# Editing a nanobody against an Alcaligenaceae tetratricopeptide repeat protein

The target was a tetratricopeptide repeat group 5 domain-containing protein from Alcaligenaceae, possibly a single domain of it.

Target sequence: MACDVLRVLAYAQLQNNQPGNALTLLTALGYLDGLDVRSRAMKALAQLRGGAPADALATLQEGTDKGEDMPLFNLIRAQAYMKQGQTTLARAAMQRFVSTRDRAPNLSPKR

Starting nanobody, numbered sequentially along the chain: QVQLQESGGGLVQAGGSLRLSCAASGTLPYVDGMGWYRQAPGKEREFVATILEDGHTFYADSVKGRFTISRDNAKNTVYLQMNSLKPEDTAVYYCAVIQLLFEVTYYWGQGTQVTVSS

Predicted complex (target, then binder):
């Protein structure tokens, strides 16, 4: 479907370090079908890599307001807060990321 | 496929220093971070330090002030300078490369043994 194509293309654009293109696709996806938790993470990452940390934080907050959560949210927050000079918030977000990652039972090393 | 080669481990007396190195190779379109984890016998792997793509660093409280992570961006190589080593630092140290897309993906090295004697 068209929305599945938008997700695949946005993923490819992020892999090729084209966050502006990824953001355009994910914004269109949001209008057409809404964002699931993974697509929201991709949008926030595109905003962060494109130099818009405040937008990335707002995008993640929309997900949090809907009860969405995943470890990637906290790593993106840490980076976004650091870009804003908010070192205390960045450290707290990183601490949450590390604590969640360390306790997850299905974390298998890729070798 | 990412490959990680660790080096620099060994035996050292308490109070001593070691420097670990880890070179990442293979197809890496974007590296969001590199870091170090460690695993002592009978314990779970724990976070030590990470350096993100923008150069910011984060440390576990147990190593803050003693360990320094740094990165050579031209070579995709990360270093861990370990000073004032304690027997509690004895562990296998694993290098990690971190990619962020729609989830966090870790690529791990084989590990290098660090043993700190009293």
């Amino acid at each position: 479907m068209a929305c599945d194509v938008l997700r695949v293309l946005a993923y490819a654009q992020l892999q090729n370090n084209q966050p502006g293109n990824a953001l355009t696709l994910l914004t269109a996806l949001g209008y057409l079908d809404g964002l699931d938790v993974r697509s929201r993470a991709m949008k926030a990452l595109a905003q962060l890599r494109g130099g818009a940390p405040a937008d990335a934080l707002a995008t993640l907050q929309e997900g949090t307001d809907k009860g969405e959560d995943m470890p990637l949210f906290n790593l993106i927050r840490a980076q976004a807060y650091m870009k804003q000079g908010q070192t205390t918030l960045a450290r707290a977000a990183m601490q949450r990321f590390v604590s969640t990652r360390d306790r997850a039972p299905n974390l298998s090393p890729k070798r | 496929q990412v490959q990680l080669q660790e080096s620099g481990g060994g035996l050292v007396q308490a109070g001593g220093s070691l420097r670990l190195s880890c070179a990442a190779s293979g197809t890496l379109p974007y590296v969001d971070g590199m870091g170090w984890y460690r695993q002592a016998p009978g314990k779970e792997r724990e976070f030590v330090a990470t350096i993100l793509e923008d150069g910011h660093t984060f440390y576990a409280d147990s190593v803050k002030g003693r360990f320094t992570i740094s990165r050579d961006n031209a070579k995709n190589t990360v270093y861990l300078q370990m000073n004032s080593l304690k027997p509690e630092d004895t562990a296998v140290y694993y290098c990690a490369v971190i990619q962020l897309l729609f989830e966090v993906t870790y690529y791990w090295g084989q590990g290098t043994q660090v043993t700190v004697s009293s």

Every structure described here was computed, and each rise, fall or lack of change in affinity is an estimate rather than a measurement.

## E103G and Y107L

In the binder's CDR3, E103 formed a salt bridge with target R38, while Y107 had no stable partner. With both replaced, predicted affinity held level, and the starting design remained the template. The pose shifted, and G103 only grazed target R38, M70 and L72, suggesting that the salt bridge was dispensable.

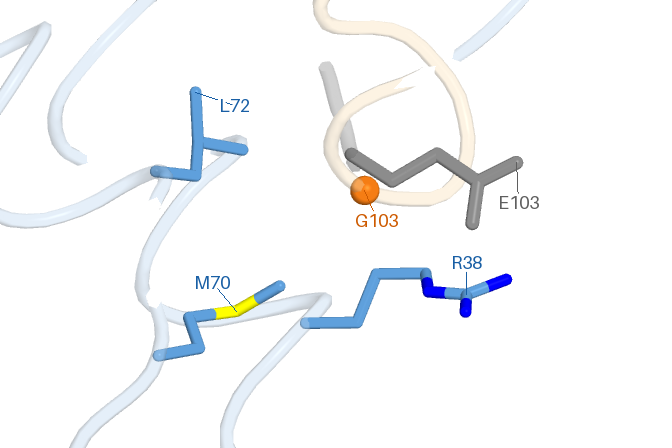
E103G beside target R38, M70 and L72, with the old side chain gray, the new one orange and target residues blue. These views use one predicted model apiece and draw its polar contacts as dashes; the text counts only contacts that most of the models share.

## P29S and V104S

Binder P29, in CDR1, brushed target Q15, and V104, in CDR3, lay against target L72 and F97. Predicted affinity was essentially unchanged, so the template stayed. S104 lost the valine's hydrophobic contacts as the pose moved, and nothing obvious compensated.

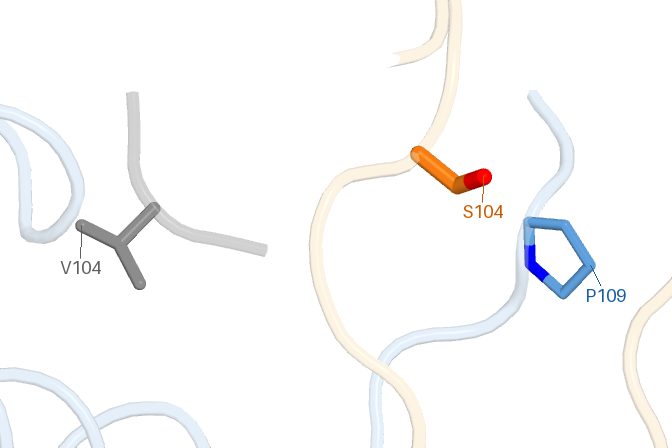
V104S near target P109, with the old binder laid onto the new pose.

## Y30H and H56S

Binder Y30 rested on target N17 and R49, and H56, in CDR2, on target M82. Predicted affinity rose, and this candidate became the template. H30 barely reached target R49, S56 kept the methionine contact, and binder F58 gained target R91. Smaller side chains may have let the binder settle better, though neither edit was tested alone.

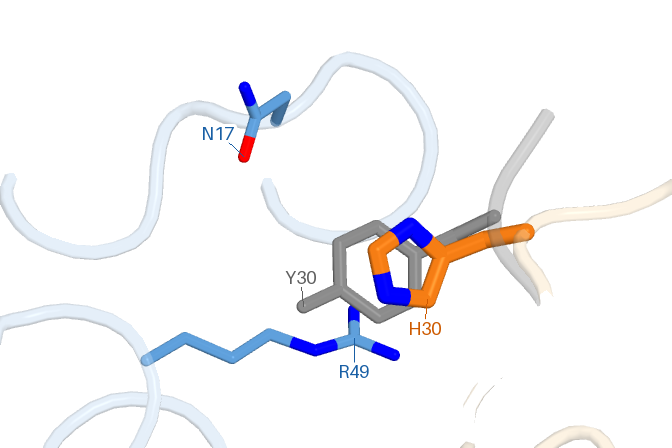
Y30H with target N17 and R49.

## I98L, F102M and Y106V

In CDR3, I98 skimmed target L75, F102 met target Y11, R38 and M42, and Y106 covered target F97 and R101. These edits lowered predicted affinity and were dropped. L98 had no steady contact, M102 kept only Y11, and V106 only R101. Thinning several contacts at once, with nothing in exchange, probably accounted for the fall.

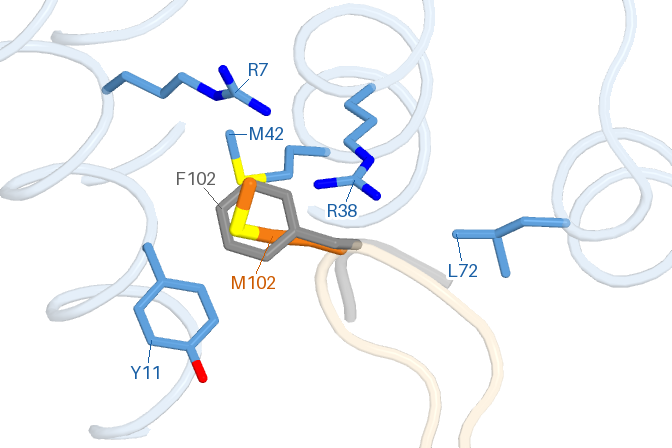
F102M among target R7, Y11, R38, M42 and L72.

## D54N and Y106W

Binder D54, in CDR2, sat at the fringe of target Q79 and K83, while Y106 lay on target F97 and R101. Predicted affinity fell, leaving the template in place. Both new residues kept the same neighbors, while binder Y37 gained target V98 and binder F47 lost target M94. Removing a negative charge near a lysine may have hurt, but the contacts gave no clear explanation.

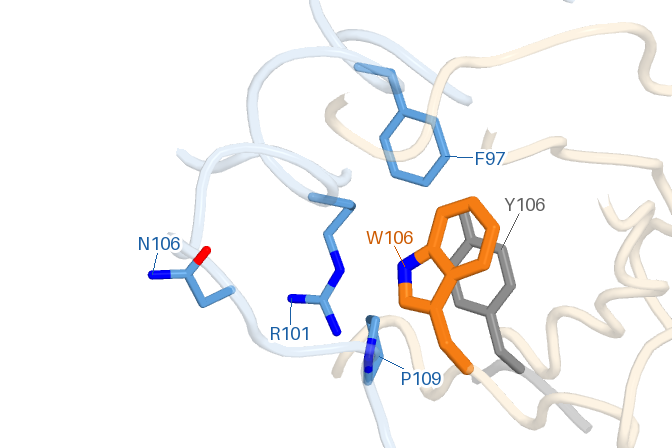
Y106W with target F97, R101, N106 and P109.

## P29Y, L100I and T105W

Binder L100 contacted target L72 and L75, and its backbone hydrogen-bonded to target R49. Neither P29 nor T105 had a lasting contact. Predicted affinity rose, and all three edits were carried forward.

In a shifted pose, I100 added target L45 and moved its backbone bond to target R38. W105 lay across target P71, L72 and F97, while Y29 stayed unengaged. Covering that nonpolar patch with a broad indole ring was a plausible source of the gain, though the edits were not separated.

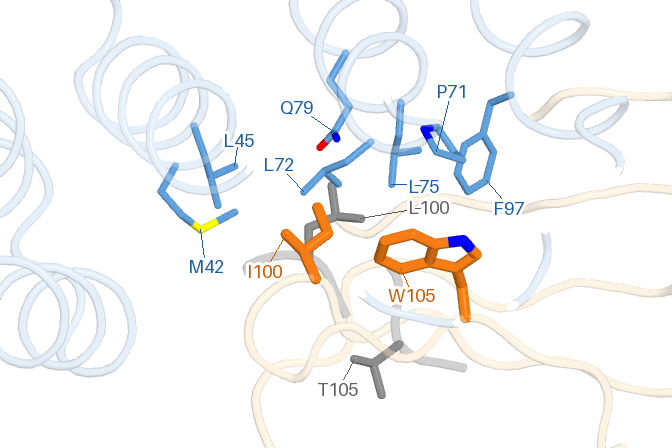
L100I and T105W among target M42, L45, P71, L72, L75 and F97.

## I100L and V104G

Binder I100 sat against target L45, L72 and L75 with its backbone bonded to target R38, and V104 now had no regular partner. This candidate was set aside after predicted affinity fell. L100 kept the hydrophobic neighbors but not the bond, and binder W105 lost target L72 as the pose shifted. Leucine's different branching or glycine's flexibility may have unsettled the loop.

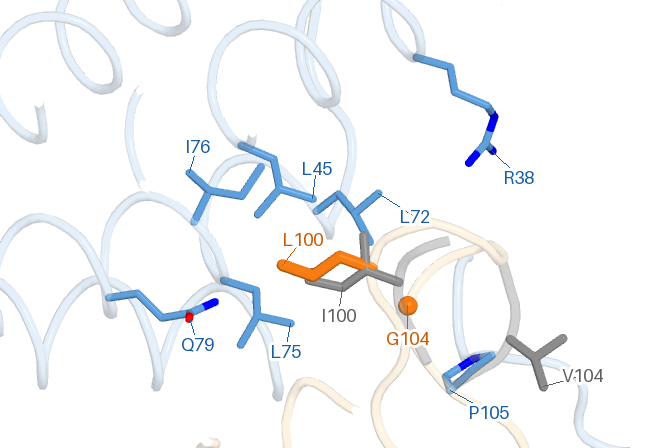
I100L and V104G near target R38, L45, L72 and L75.

## I98Q and Y107H

Binder I98 now leaned on target F97, whereas Y107 had no consistent contact. The result was a fall in predicted affinity, and neither edit was kept. Q98 met target L75 instead, and H107 remained free. A polar amide was probably a poor match for this nonpolar surface.

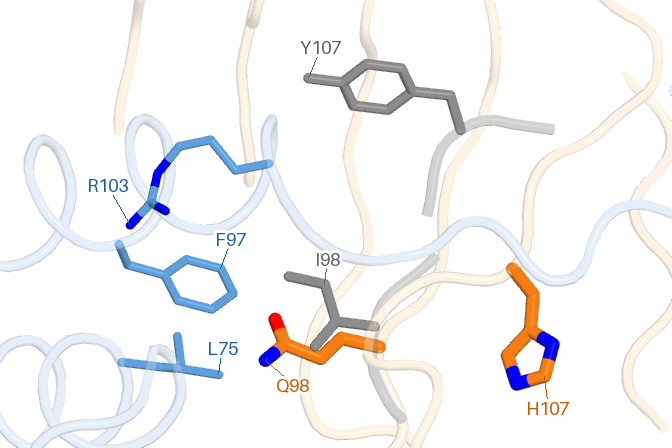
I98Q and Y107H with target L75, F97 and R103.

## Y29F, F102D and Y106S

In this template, binder Y29 and Y106 had no steady partners, and F102 only brushed target Q15 and R38. Predicted affinity fell, so the template stood. F29 reached target Q15, D102 hydrogen-bonded to target Y11, and S106 grazed target S108. Binder W105 slipped off target L72, which may have outweighed the new contacts.

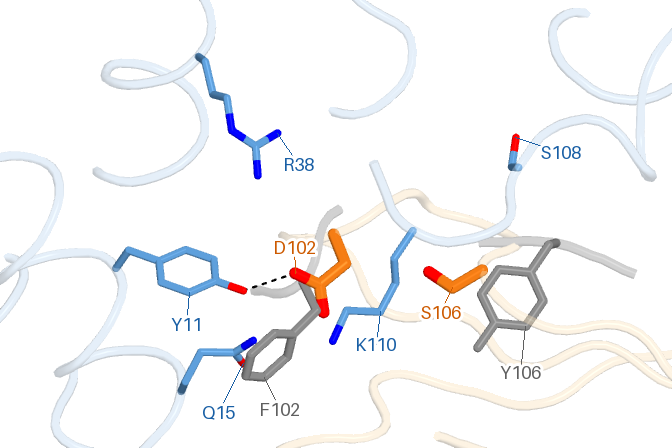
Y106S and F102D near target Y11, Q15, R38, S108 and K110, with the old binder laid onto the new pose.

## H30D, L52D and L101W

Binder H30 hydrogen-bonded to target R49, and L52, in CDR2, touched target L75 and Q79. Binder L101 nestled against target L14 and Q15, with a backbone bond to target R38. Predicted affinity fell steeply, and the candidate was discarded. No reliable pose emerged, so any reason is tentative: D52 may have put charge against a nonpolar surface, or W101 may have been too bulky.

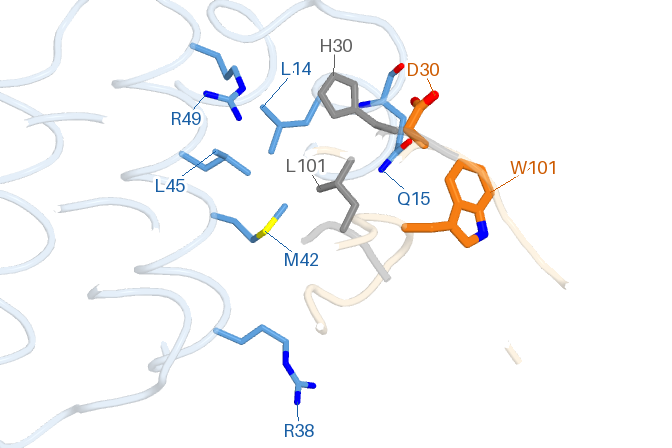
L101W and H30D with target L14, Q15, R38, M42, L45 and R49.

## H30Q and I100Y

These edits replaced binder H30, the partner of target R49, and I100, which met target R38, L45, L72 and L75. Predicted affinity scarcely moved, and the template was retained. In the shifted pose, both new residues made only glancing contacts, and binder W105 lost target L72. Binder F58 and Y107 picked up target A78 and N106, respectively, but why the losses cost so little was unclear.

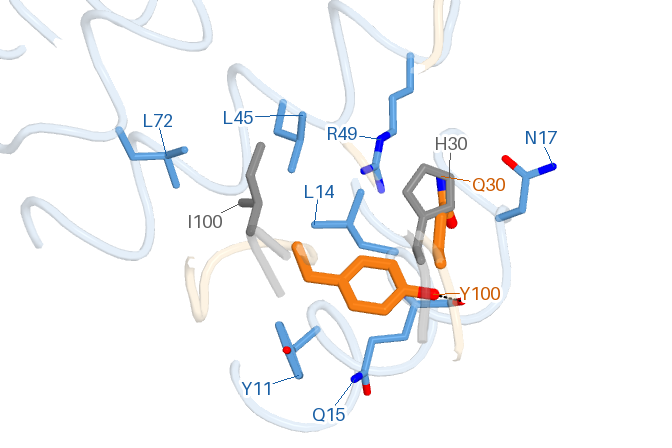
I100Y and H30Q near target L14, Q15, N17, L45, R49 and L72.

## I100L and Y107K

Binder I100, seated on target L45, L72 and L75, again became leucine, while the unengaged Y107 became lysine. Predicted affinity fell, and both edits were dropped. K107 reached target L107, but L100 lost target L45 and the backbone bond to R38, and binder W105 again left target L72. Two falls with leucine suggested that isoleucine suited this loop better, although the tyrosine result showed it was not essential.

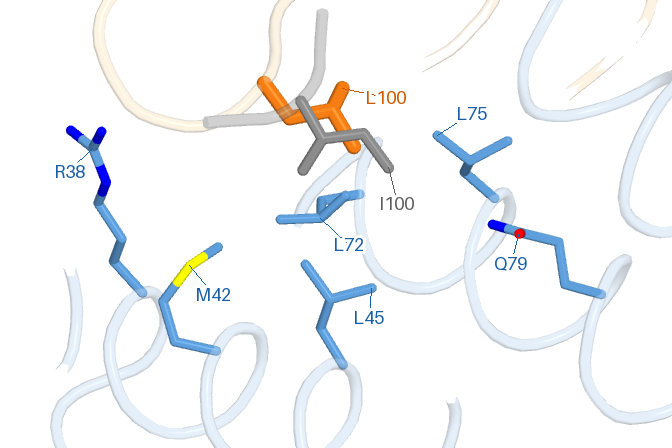
I100L among target R38, M42, L45, L72, L75 and Q79.

## L28I, Y29F, G33A and F102D

Binder L28, Y29 and G33, all in CDR1, lacked stable contacts, and F102 skimmed target Q15 and R38. Together the edits raised predicted affinity, giving a new template.

F29 lay on target Q15, A33 just reached target L75, and I28 stayed free. The backbone of D102 bonded to target R38, although binder H30 lost its bond to target R49. Y29F and F102D had earlier accompanied a fall, so their value apparently depended on the other edits.

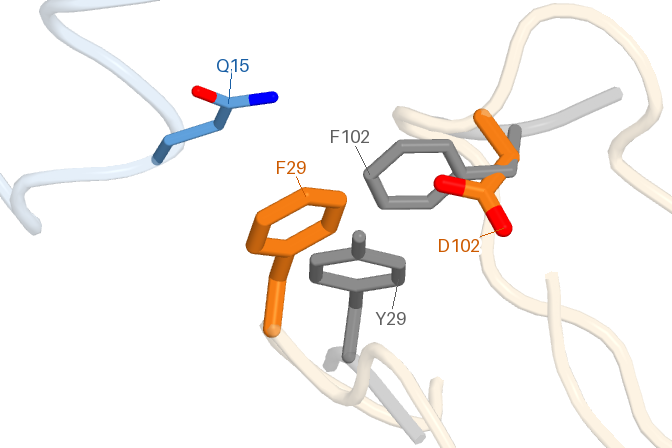
F102D and Y29F with target Q15.

## I98V and Y106S

Binder I98 contacted target L75 and F97, and Y106 rested against target R101. Predicted affinity rose again, and both edits entered the template.

V98 kept both hydrophobic partners, and S106 hydrogen-bonded to target R101. Binder V97 and L101 gained backbone bonds to target R101 and R38, respectively, and A33 settled onto target L75. Smaller side chains probably let CDR3 lie closer, though this serine had also appeared in a weaker-ranked candidate.

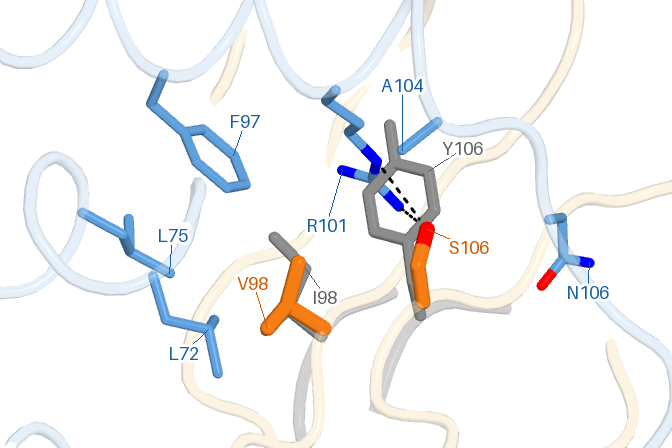
I98V and Y106S near target L72, L75, F97 and R101.

## L101I and Y107W

Binder L101 lay against target L14 and Q15, while Y107 only grazed target R101. A large fall in predicted affinity followed, and the template was kept. I101 retained the backbone bond to target R38 but traded L14 and Q15 for Y11. W107 hardly touched target K110, and binder V97 lost its bond to target R101. Both steep falls had involved replacing binder L101, hinting that leucine's shape mattered, though it was never changed alone.

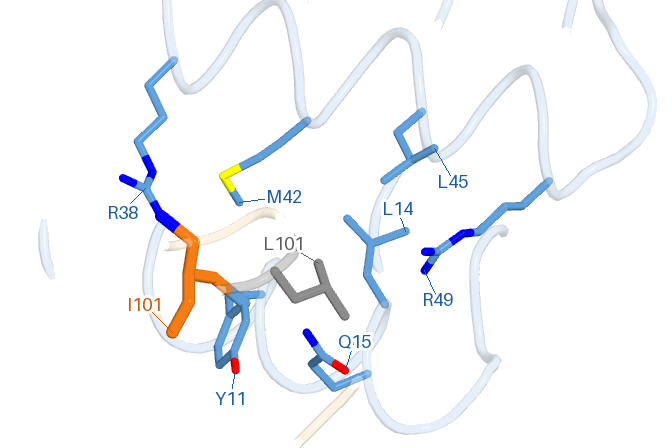
L101I among target Y11, L14, Q15, R38 and L45.

## D102L and S106Y

Binder D102 bonded to target R38 through its backbone, and S106 bonded to target R101. Predicted affinity fell, so neither edit survived. L102 preserved its backbone bond, but Y106 found no steady partner, and the backbone bonds from binder V97 and L101 disappeared. This fitted the idea that a small residue at 106 helped seat the loop, although losing the aspartate's charge may also have counted.

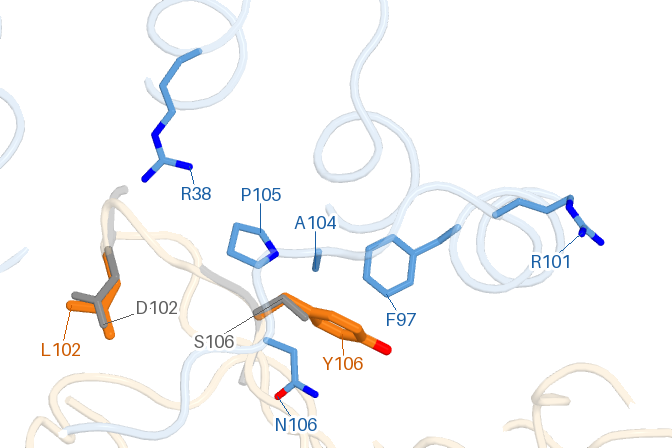
S106Y and D102L with target R38, F97, R101 and N106.

## H30S, S56G, E103L and V104S

Binder H30 again hydrogen-bonded to target R49 and lay against it, and S56 touched target M82. E103 brushed target R38, while V104 was unengaged. Predicted affinity fell, and the template stayed. S30 kept the bond without the packing, G56 loosened from M82, and S104 grazed target L72. L103 met target R38, but binder L101 lost its backbone bond to that arginine. These small losses may have added up.

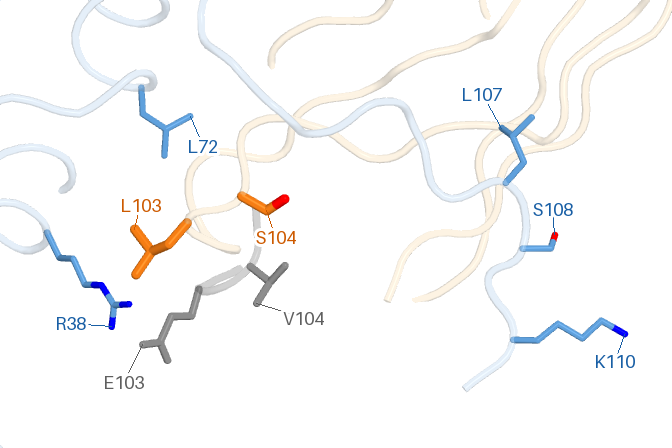
E103L and V104S near target R38, L72, L107 and K110.

## What the predictions favor

The best design was the template completed by I98V and Y106S. It had a confidently modelled interface and far higher predicted affinity than the start, and it carried L28I, P29F, Y30H, G33A, H56S, I98V, L100I, F102D, T105W and Y106S.

Final sequence: QVQLQESGGGLVQAGGSLRLSCAASGTIFHVDAMGWYRQAPGKEREFVATILEDGSTFYADSVKGRFTISRDNAKNTVYLQMNSLKPEDTAVYYCAVVQILDEVWSYWGQGTQVTVSS

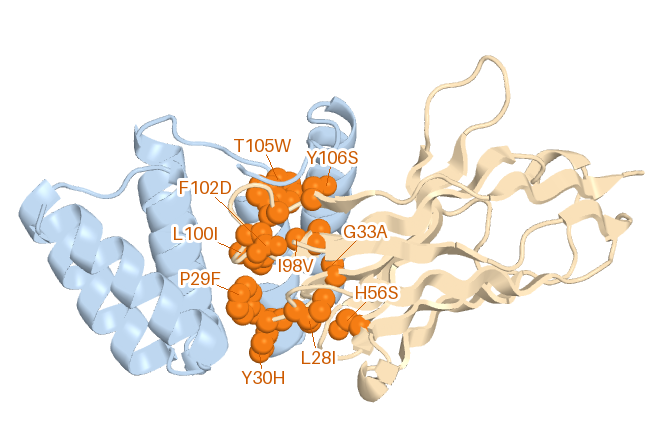
The final complex, with the target pale blue, the binder pale orange and side chains that differ from the start as orange spheres.

The predictions favored hydrophobic cover for the target's helices. Binder V98 and I100 provided compact, branched side chains for target M42, L45, L72, L75 and F97, and W105 spread over target P71, L72 and F97. Leucine at binder 101 fitted target L14 and Q15, with F29 also on Q15. In CDR2, the aromatic F58 covered target M82, A90, R91 and M94, with T50 and L52 also on M94.

The target's arginines were best served by polar partners. Target R38 bonded to the backbone of binder residues 100 to 102, target R49 paired with binder H30 and D32, and target R101 with the small S106 and the backbone of V97.

The edits to avoid were inferred from combinations, so each remains tentative. In the binder, the predictions weighed against replacing L101, a polar residue at 98, charge at 52, leucine at 100, and restoring bulk at 106 once serine had engaged target R101.